The target is a bacterial CHC2 zinc finger domain-containing protein.

Target sequence: MARIPDSEIERLRVEVSLARLVEASGVKLVQRGAEMVGACPFHADDTPSLSVSVAKNLFRCFGCDAGGGPIDWMMKREGVSFRHAVELLR

Starting nanobody, numbered sequentially rather than by an antibody scheme: EVKLVESGGGLVQPGGSLRLSCAASGSISDPYLEGWYRQTPGKQRDLVADIESNGSTDYGDSVKGRFTISRDNTKNTVYLQMNSLKPEDTAVYYCYGIYFMARQYWGQGTQVTVSS

Predicted starting complex, target first:
Amino acid sequence: MARIPDSEIERLRVEVSLARLVEASGVKLVQRGAEMVGACPFHADDTPSLSVSVAKNLFRCFGCDAGGGPIDWMMKREGVSFRHAVELLR
Amino acid sequence: EVKLVESGGGLVQPGGSLRLSCAASGSISDPYLEGWYRQTPGKQRDLVADIESNGSTDYGDSVKGRFTISRDNTKNTVYLQMNSLKPEDTAVYYCYGIYFMARQYWGQGTQVTVSS
């Protein structure tokens, strides 16, 4: 199987809504100014430490320092490889 | 800057074995090493093996049953055990990993040559 083209990777980074992915995985997001916040699923913490920027299409957790875009979210949330995450997001 | 360094390549006779290793260096964050691709002359770079953080493995059809991928997280190293090597396995083998922001990282490649 050939490597994934850089153009497809960039398309996914831009076109896949991270906020939608986060909510689909069971995290409730609430608008707080320019960002959306919710409970981070990657560490045991009941406080809303997860922040999602719709404009940048990026997340970050200020509790456990997880962060990235839609591909990073999928890889970490599902425990899958880069190639598998890309397939899931197509 | 994260660097991936392959080692273990070389010349081997058909039916022989080699063990490739790949290590990450130069980052204070843990780079996510996923596997190996290879490129044969005149062809595109193709998947050899990858290993997911959930433990699942995947192999290219032509290497299934002969190659085994593994990872040692304490050394931040990924390995490829290549058994029953054939002349068609001759290629440059590239280690592949992912860093923050889904950035792809590639090693410089190590040559594997299977010939009498």

Every structure and change in binding described here is computed, not measured.

## Step 1: Position 32

Q: Is the Y32Q variant predicted to bind the target less well than the starting design, our baseline?

A: No, it is predicted to bind about as well. Neither tyrosine nor glutamine at this CDR1 position touches the target steadily. The baseline stays.

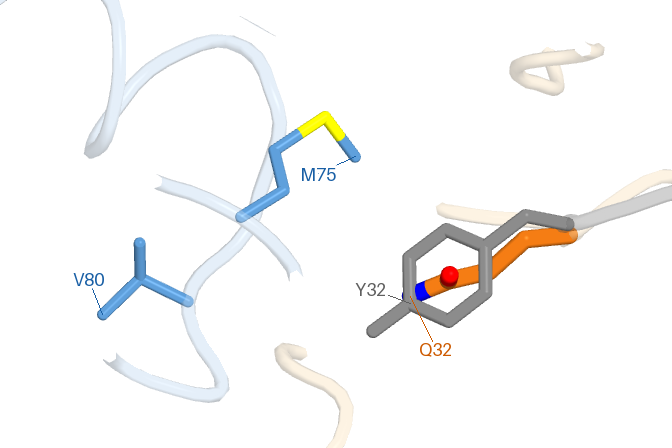
Y32Q near target Met75 and Val80, with the old side chain gray, the new one orange and target residues blue. Each close-up shows one of several predicted models, with close polar atoms joined by dashes; a bond that most other predictions lack is treated as absent in the text.

## Step 2: Positions 32 and 50

Q: Does Y32K/D50E improve, impair or maintain predicted binding?

A: It likely improves predicted binding, and becomes the baseline. In CDR2, Glu50 keeps the aspartate's salt bridge to target Arg83 and adds a hydrogen bond to target Ser81, plausibly through its longer reach. Binder Leu47 and Ser53 each give up a contact. Lys32 makes no steady contact, but neither substitution is isolated.

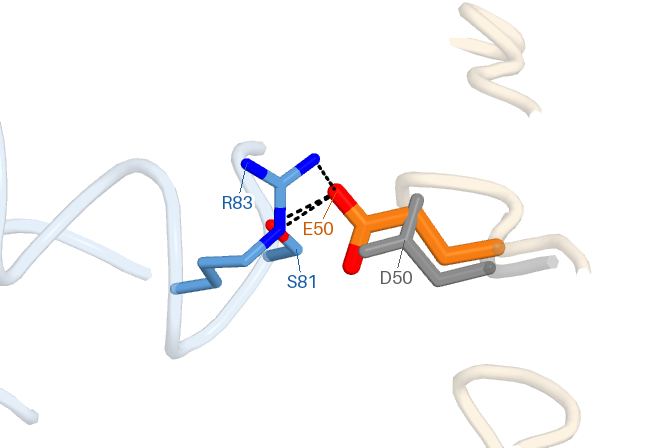
D50E with target Ser81 and Arg83.

## Step 3: Positions 52 and 54

Q: Would E52R/N54Q be expected to bind better or worse than the baseline?

A: Far worse, by prediction, with no reliable pose. In the baseline's CDR2, Glu52 hydrogen-bonds to target Ser81 and His84, and Asn54 to the backbone of target Gly79. Reversing one charge and lengthening both side chains probably disrupts this network. We keep the baseline.

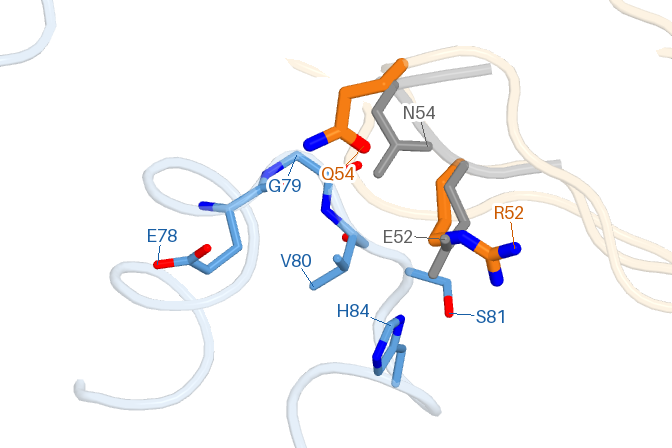
E52R/N54Q laid onto the earlier pose, near target Gly79, Ser81 and His84.

## Step 4: Positions 98 and 101

Q: Would you expect I98F/M101D to help the binder engage the target?

A: No, it should hinder engagement, and the modelled pose is different. In CDR3, Ile98 rests against target Met75 and Phe82, whereas Phe98 meets target His84, Glu87 and Leu88. Met101 touches target Leu58 and Gly68 and hydrogen-bonds through its backbone to target Arg13 and Asp72; Asp101 keeps none of this. Both are discarded.

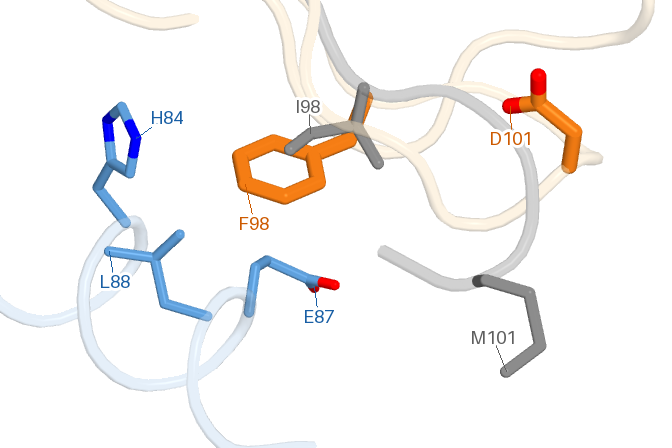
I98F/M101D with target His84, Glu87 and Leu88, the old binder laid onto the new pose.

## Step 5: Position 98

Q: Would the I98W variant be predicted to bind less well than the baseline?

A: Yes, weaker binding is predicted. Tryptophan touches the same target residues as isoleucine, Met75 and Phe82. Its broad ring may fit this hydrophobic patch less neatly, so Ile98 stays.

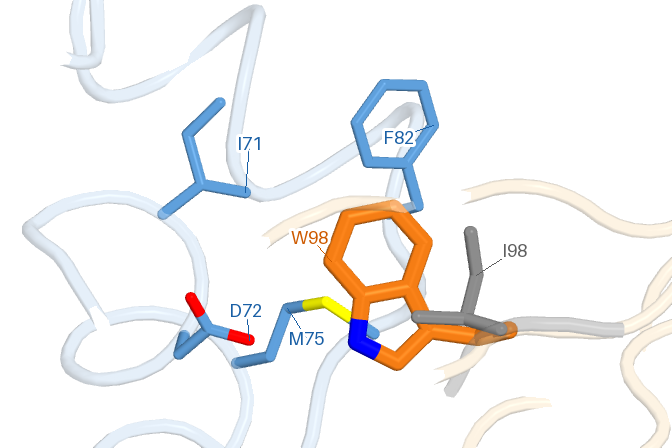
I98W with target Met75 and Phe82.

## Step 6: Positions 96 and 100

Q: Does Y96P/F100I leave the binder better or worse off?

A: Predicted binding is worse. In CDR3, Pro96 loses the tyrosine's faint contact with target Phe82, while Ile100 lies against target Gly67 and Gly68 as phenylalanine does. Binder Glu50 settles against target Ser81, but framework Tyr37 leaves target Arg3. Proline may distort the base of the loop, though either substitution could be responsible. The baseline stands.

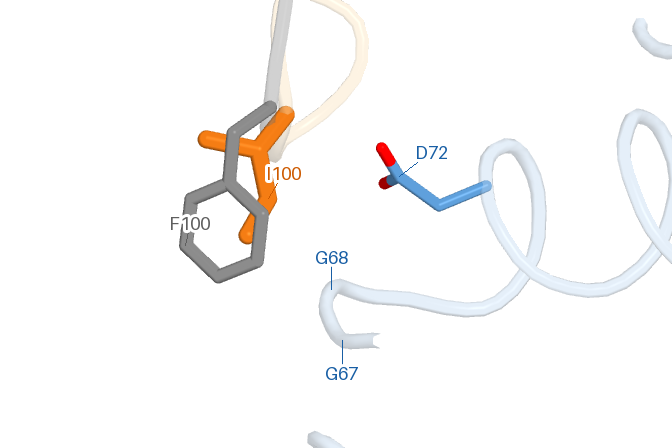
F100I with target Gly67 and Gly68.

## Step 7: Positions 34 and 102

Q: Is E34T/A102K expected to bind less well than the baseline?

A: No, about as well, though in a different predicted pose. CDR1's Glu34 touches target Ser81 and hydrogen-bonds to the backbone of target Phe82; Thr34 has no steady partner. CDR3's Ala102 nestles against target Ile71 and Phe82, whereas Lys102 reaches target Leu89 and Arg90. Similar outcomes can thus conceal different interfaces. Neither substitution is kept.

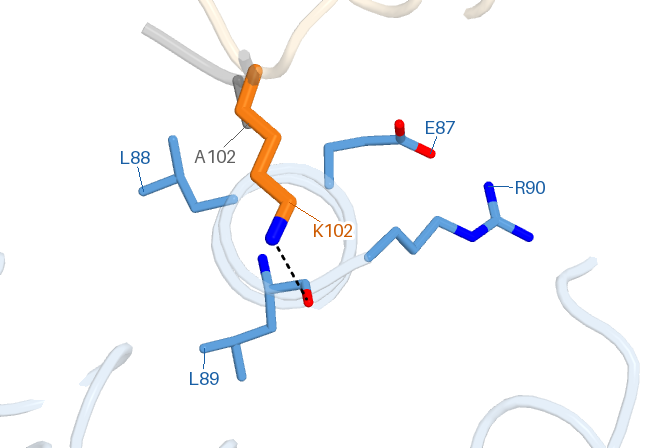
A102K with target Leu89 and Arg90, the old binder laid onto the new pose.

## Step 8: Positions 34 and 99

Q: Is E34G/Y99R likely to improve, impair or maintain modelled binding?

A: It likely impairs it severely, since no dependable pose is predicted. Glycine removes the Glu34 side chain from beside target Ser81 and Phe82, and arginine replaces a CDR3 tyrosine that only grazes target Asp72. Glycine's flexibility might loosen the binder, but the cause is unresolved. The baseline stays.

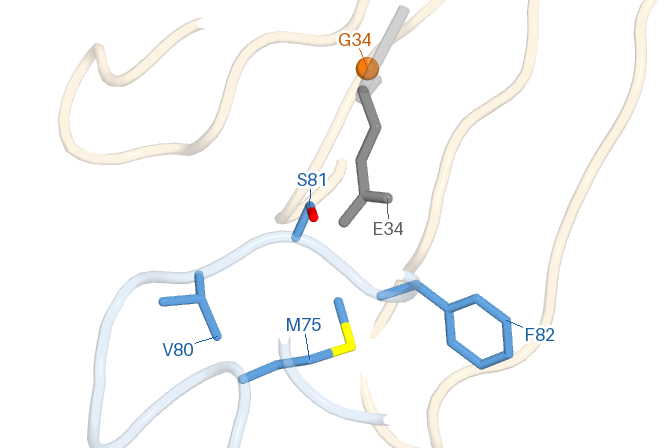
E34G laid onto the earlier pose, near target Ser81 and Phe82.

## Step 9: Position 98

Q: Would I98F alone be expected to bind better or worse than the baseline?

A: Worse, according to the prediction. Phenylalanine keeps the contacts with target Met75 and Phe82, just as tryptophan does. Both aromatics fall short, suggesting that this patch prefers a compact aliphatic shape. Ile98 remains.

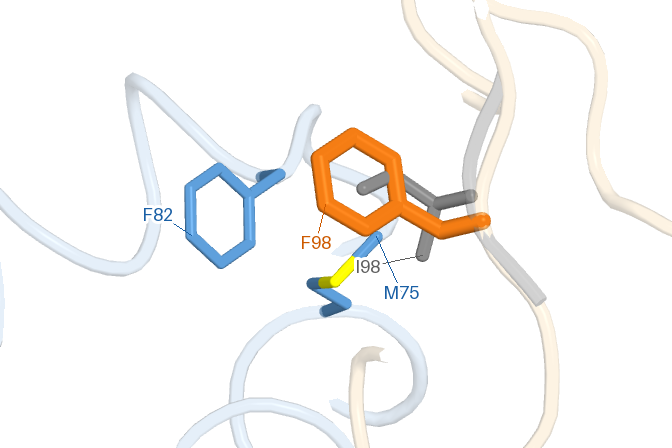
I98F with target Met75 and Phe82.

## Step 10: Positions 34 and 54

Q: Would you expect E34M/N54Q to help engagement?

A: No, it should hinder it greatly, and no credible pose emerges. Methionine cannot reproduce Glu34's hydrogen bond to the backbone of target Phe82, and glutamine may overreach Asn54's partner, target Gly79. N54Q also appears in step 3, which makes it a suspect, but it is not isolated. We drop both.

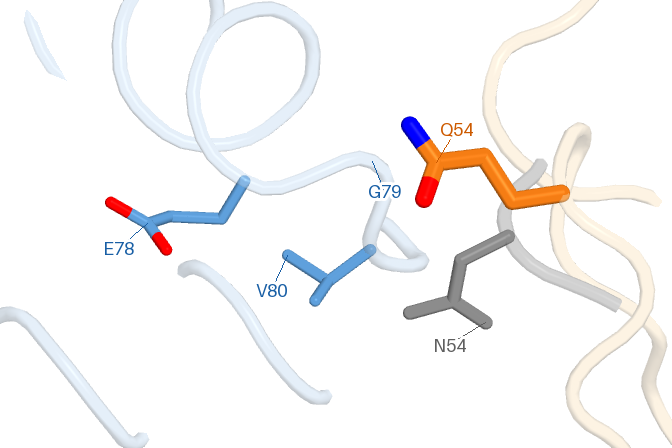
N54Q laid onto the earlier pose, near target Glu78, Gly79 and Val80.

## Step 11: Position 101

Q: Would the M101E variant be predicted to bind less well than the baseline?

A: No, far better binding is predicted, and this becomes the baseline. Glu101 preserves methionine's backbone hydrogen bonds to target Arg13 and Asp72 and its contacts with target Leu58 and Gly68. Binder Ala102 and Arg103 now also press against Arg13.

A negative charge near that arginine plausibly helps, although no salt bridge appears. Length may matter too: glutamate has nearly methionine's reach, while the shorter aspartate, paired with I98F in step 4, holds no contacts.

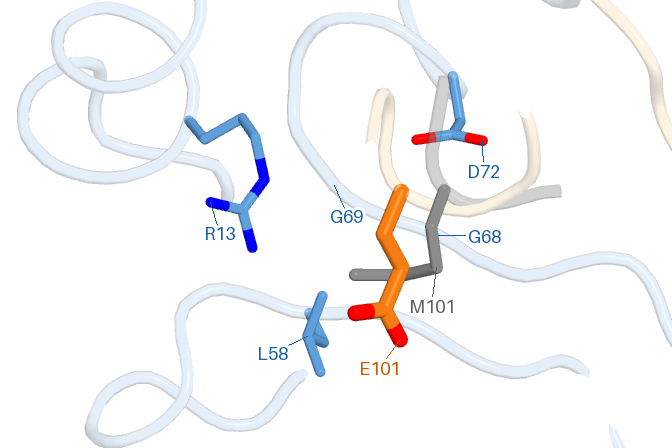
M101E with target Arg13, Leu58, Gly68 and Asp72.

## Step 12: Positions 102 and 104

Q: Does A102G/Q104F leave the binder better or worse off?

A: Far worse, with no trustworthy pose predicted. Glycine removes the methyl group that Ala102 sets against target Arg13 and Ile71. Phenylalanine puts a bulky ring where CDR3's Gln104 brushes target Arg3, Asp6 and Ile9. Either might unseat the loop, and neither is kept.

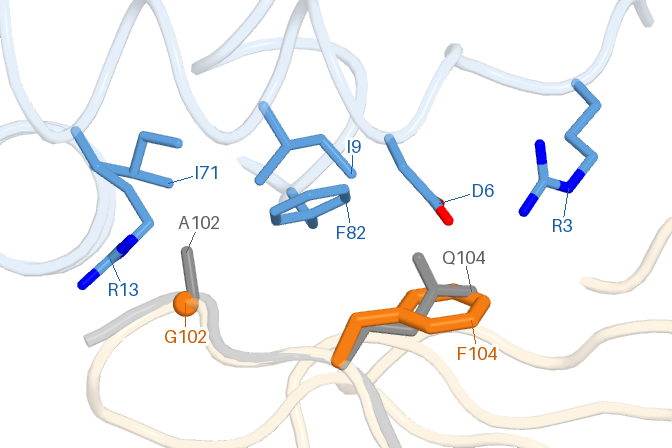
A102G/Q104F laid onto the earlier pose, near target Asp6, Ile9, Arg13 and Ile71.

## Step 13: Positions 54 and 102

Q: Is N54F/A102L expected to bind less well than the baseline?

A: Yes, far less well; the prediction finds no convincing pose. Binder Asn54 now only skims target Ser81, while Ala102 sits against target Arg13 and Ile71. Leucine may be too large there, though Phe54 could also be responsible. The baseline holds.

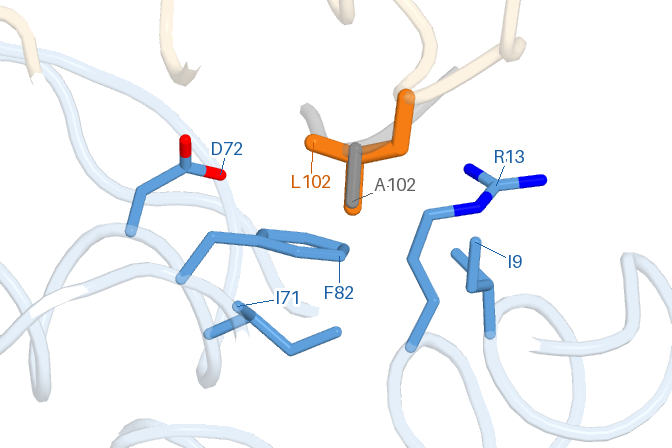
A102L with target Arg13, Ile71 and Asp72.

## Step 14: Position 32

Q: Does K32Y improve, impair or maintain predicted binding?

A: It likely impairs it greatly, and the modelled pose shifts. In the current baseline, Lys32 forms a salt bridge with target Asp72 and lies against target Met75 and Phe82, so this once idle position now matters. Tyr32 holds none of these contacts. Binder Leu33 and Glu52 lose touch with Phe82, while binder Glu34 returns to target Ser81 and Phe82. The substitution is discarded.

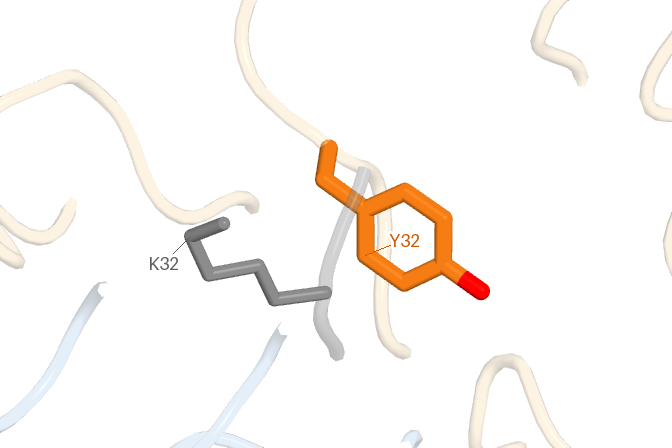
K32Y, with the old binder laid onto the new pose and no target residue close enough to draw.

## Step 15: Positions 32 and 100

Q: Would K32R/F100Y be expected to bind better or worse than the baseline?

A: Far worse, by prediction. Arg32 keeps lysine's charge but loses its contacts with target Asp72, Met75 and Phe82, while Tyr100 stays against target Gly67 and Gly68. The pose shifts as in step 14, with binder Glu34 again engaging the target. Positive charge at 32 is apparently not enough, though F100Y may contribute. We keep the baseline.

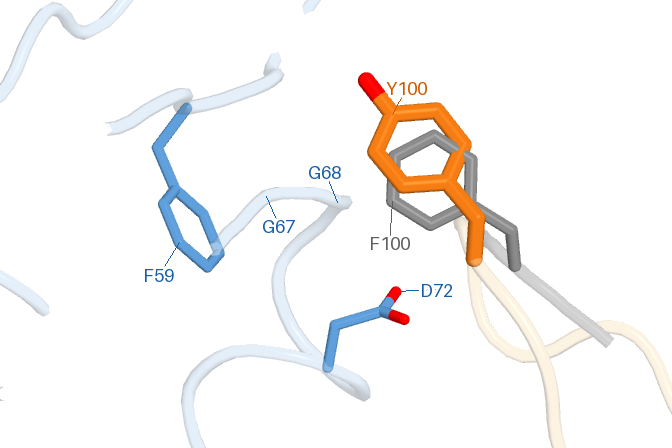
F100Y with target Phe59, Gly67 and Gly68.

## Step 16: Positions 50 and 102

Q: Would you expect E50D/A102V to help engagement?

A: No, it should hinder it badly, leaving no reliable pose. Aspartate shortens the binder's reach toward target Arg83, and branched valine may crowd target Arg13 and Ile71. Asp50 forms the Arg83 salt bridge in the starting design, so suspicion leans toward valine. Neither is carried forward.

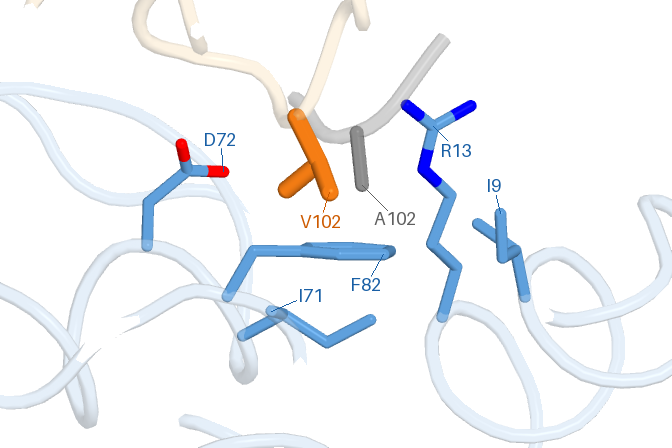
A102V with target Arg13, Ile71 and Asp72.

## Step 17: Positions 30 and 53

Q: Would the D30L/S53N variant be predicted to bind less well than the baseline?

A: Yes, much weaker binding is predicted. Leu30 in CDR1 removes a like-charge pairing with target Asp72, which ought to help, and CDR2's Asn53 meets target Gly79 where serine only grazes target Met75. Yet the pose shifts: binder Lys32 loses its contacts and Glu34 returns to target Ser81 and Phe82. The local contacts do not explain the shift. The baseline stays.

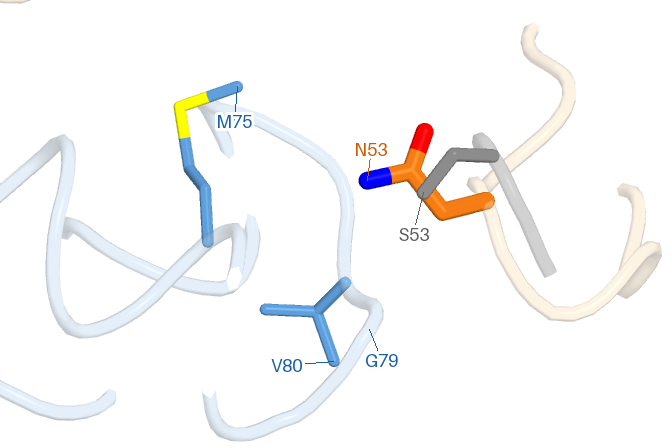
S53N with target Met75, Gly79 and Val80, the old binder laid onto the new pose.

## Step 18: Positions 100 and 102

Q: Does F100L/A102S leave the binder better or worse off?

A: Predicted binding is worse. Ser102 keeps alanine's contacts and adds a hydrogen bond to target Asp72. However, Leu100 leaves target Gly67 and Gly68, and binder Glu101 loses both Gly68 and its backbone bond to Asp72. A flat ring may suit the exposed glycine backbone better, though the substitutions are not separated. Both are dropped.

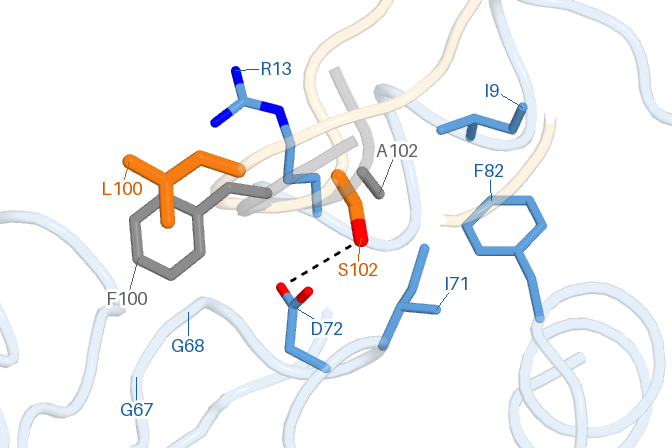
F100L/A102S with target Arg13, Gly67, Gly68, Ile71 and Asp72.

## Step 19: Positions 32 and 34

Q: Is K32Y/E34T expected to bind less well than the baseline?

A: No, it is predicted to bind better, and becomes the baseline. Tyr32 replaces lysine's salt bridge with a hydrogen bond to target Asp72 and lies against target Asp72, Met75 and Phe82. Binder Asp30 no longer sits close to Asp72. Thr34, like the baseline's Glu34, has no steady contact.

Step 14 differs only in retaining Glu34, so threonine is what lets tyrosine work here. Glu34 engages the target in the shifted poses of steps 14, 15 and 17, and removing it plausibly disfavors that competing arrangement.

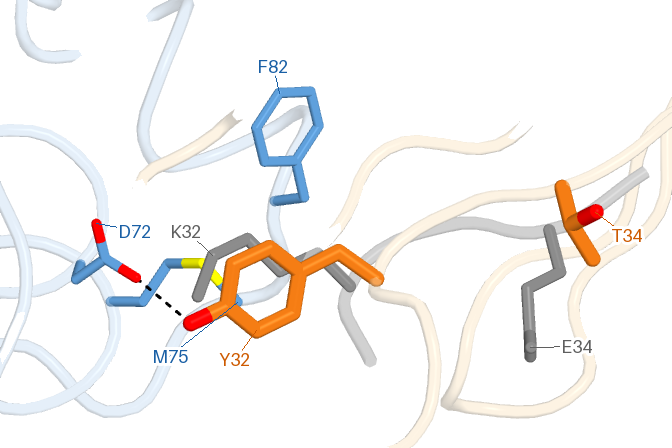
K32Y/E34T with target Asp72, Met75 and Phe82.

## What this target wants

The best design carries E34T, D50E and M101E, with the original Tyr32 restored, and is predicted to bind far better than the start.

Final sequence: EVKLVESGGGLVQPGGSLRLSCAASGSISDPYLTGWYRQTPGKQRDLVAEIESNGSTDYGDSVKGRFTISRDNTKNTVYLQMNSLKPEDTAVYYCYGIYFEARQYWGQGTQVTVSS

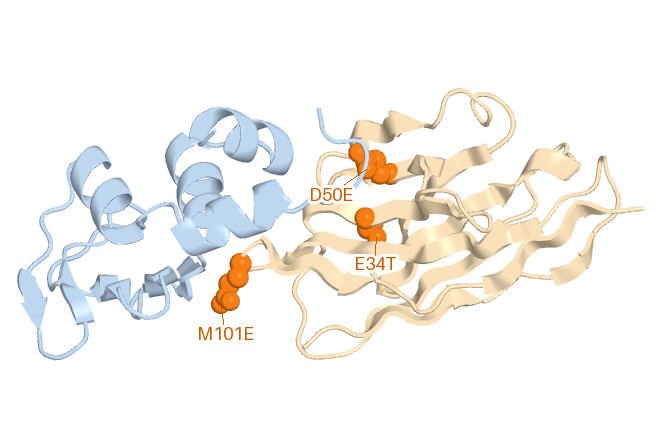
The final complex, with the target pale blue, the binder pale orange and side chains that differ from the start as orange spheres.

The predictions favor covering target Met75 and Phe82 with hydrophobic surface, supplied by a compact binder Ile98 and by Tyr32, which also hydrogen-bonds to target Asp72 when paired with Thr34. In CDR3 they favor Phe100 over target Gly67 and Gly68, a small Ala102 against target Arg13 and Ile71, and above all Glu101, whose backbone bonds to target Arg13 and Asp72. Acidic binder Glu50 and Glu52 flank target Arg83, with Glu50 forming the salt bridge. Binder Tyr37 and Gln104 add hydrogen bonds to the backbone near the target's N-terminus.

They disfavor aromatics at binder position 98, and Tyr32 alongside Glu34 once Glu101 is present. Resizing binder Ala102 or replacing Asn54 also looks risky, although that evidence comes only from paired substitutions.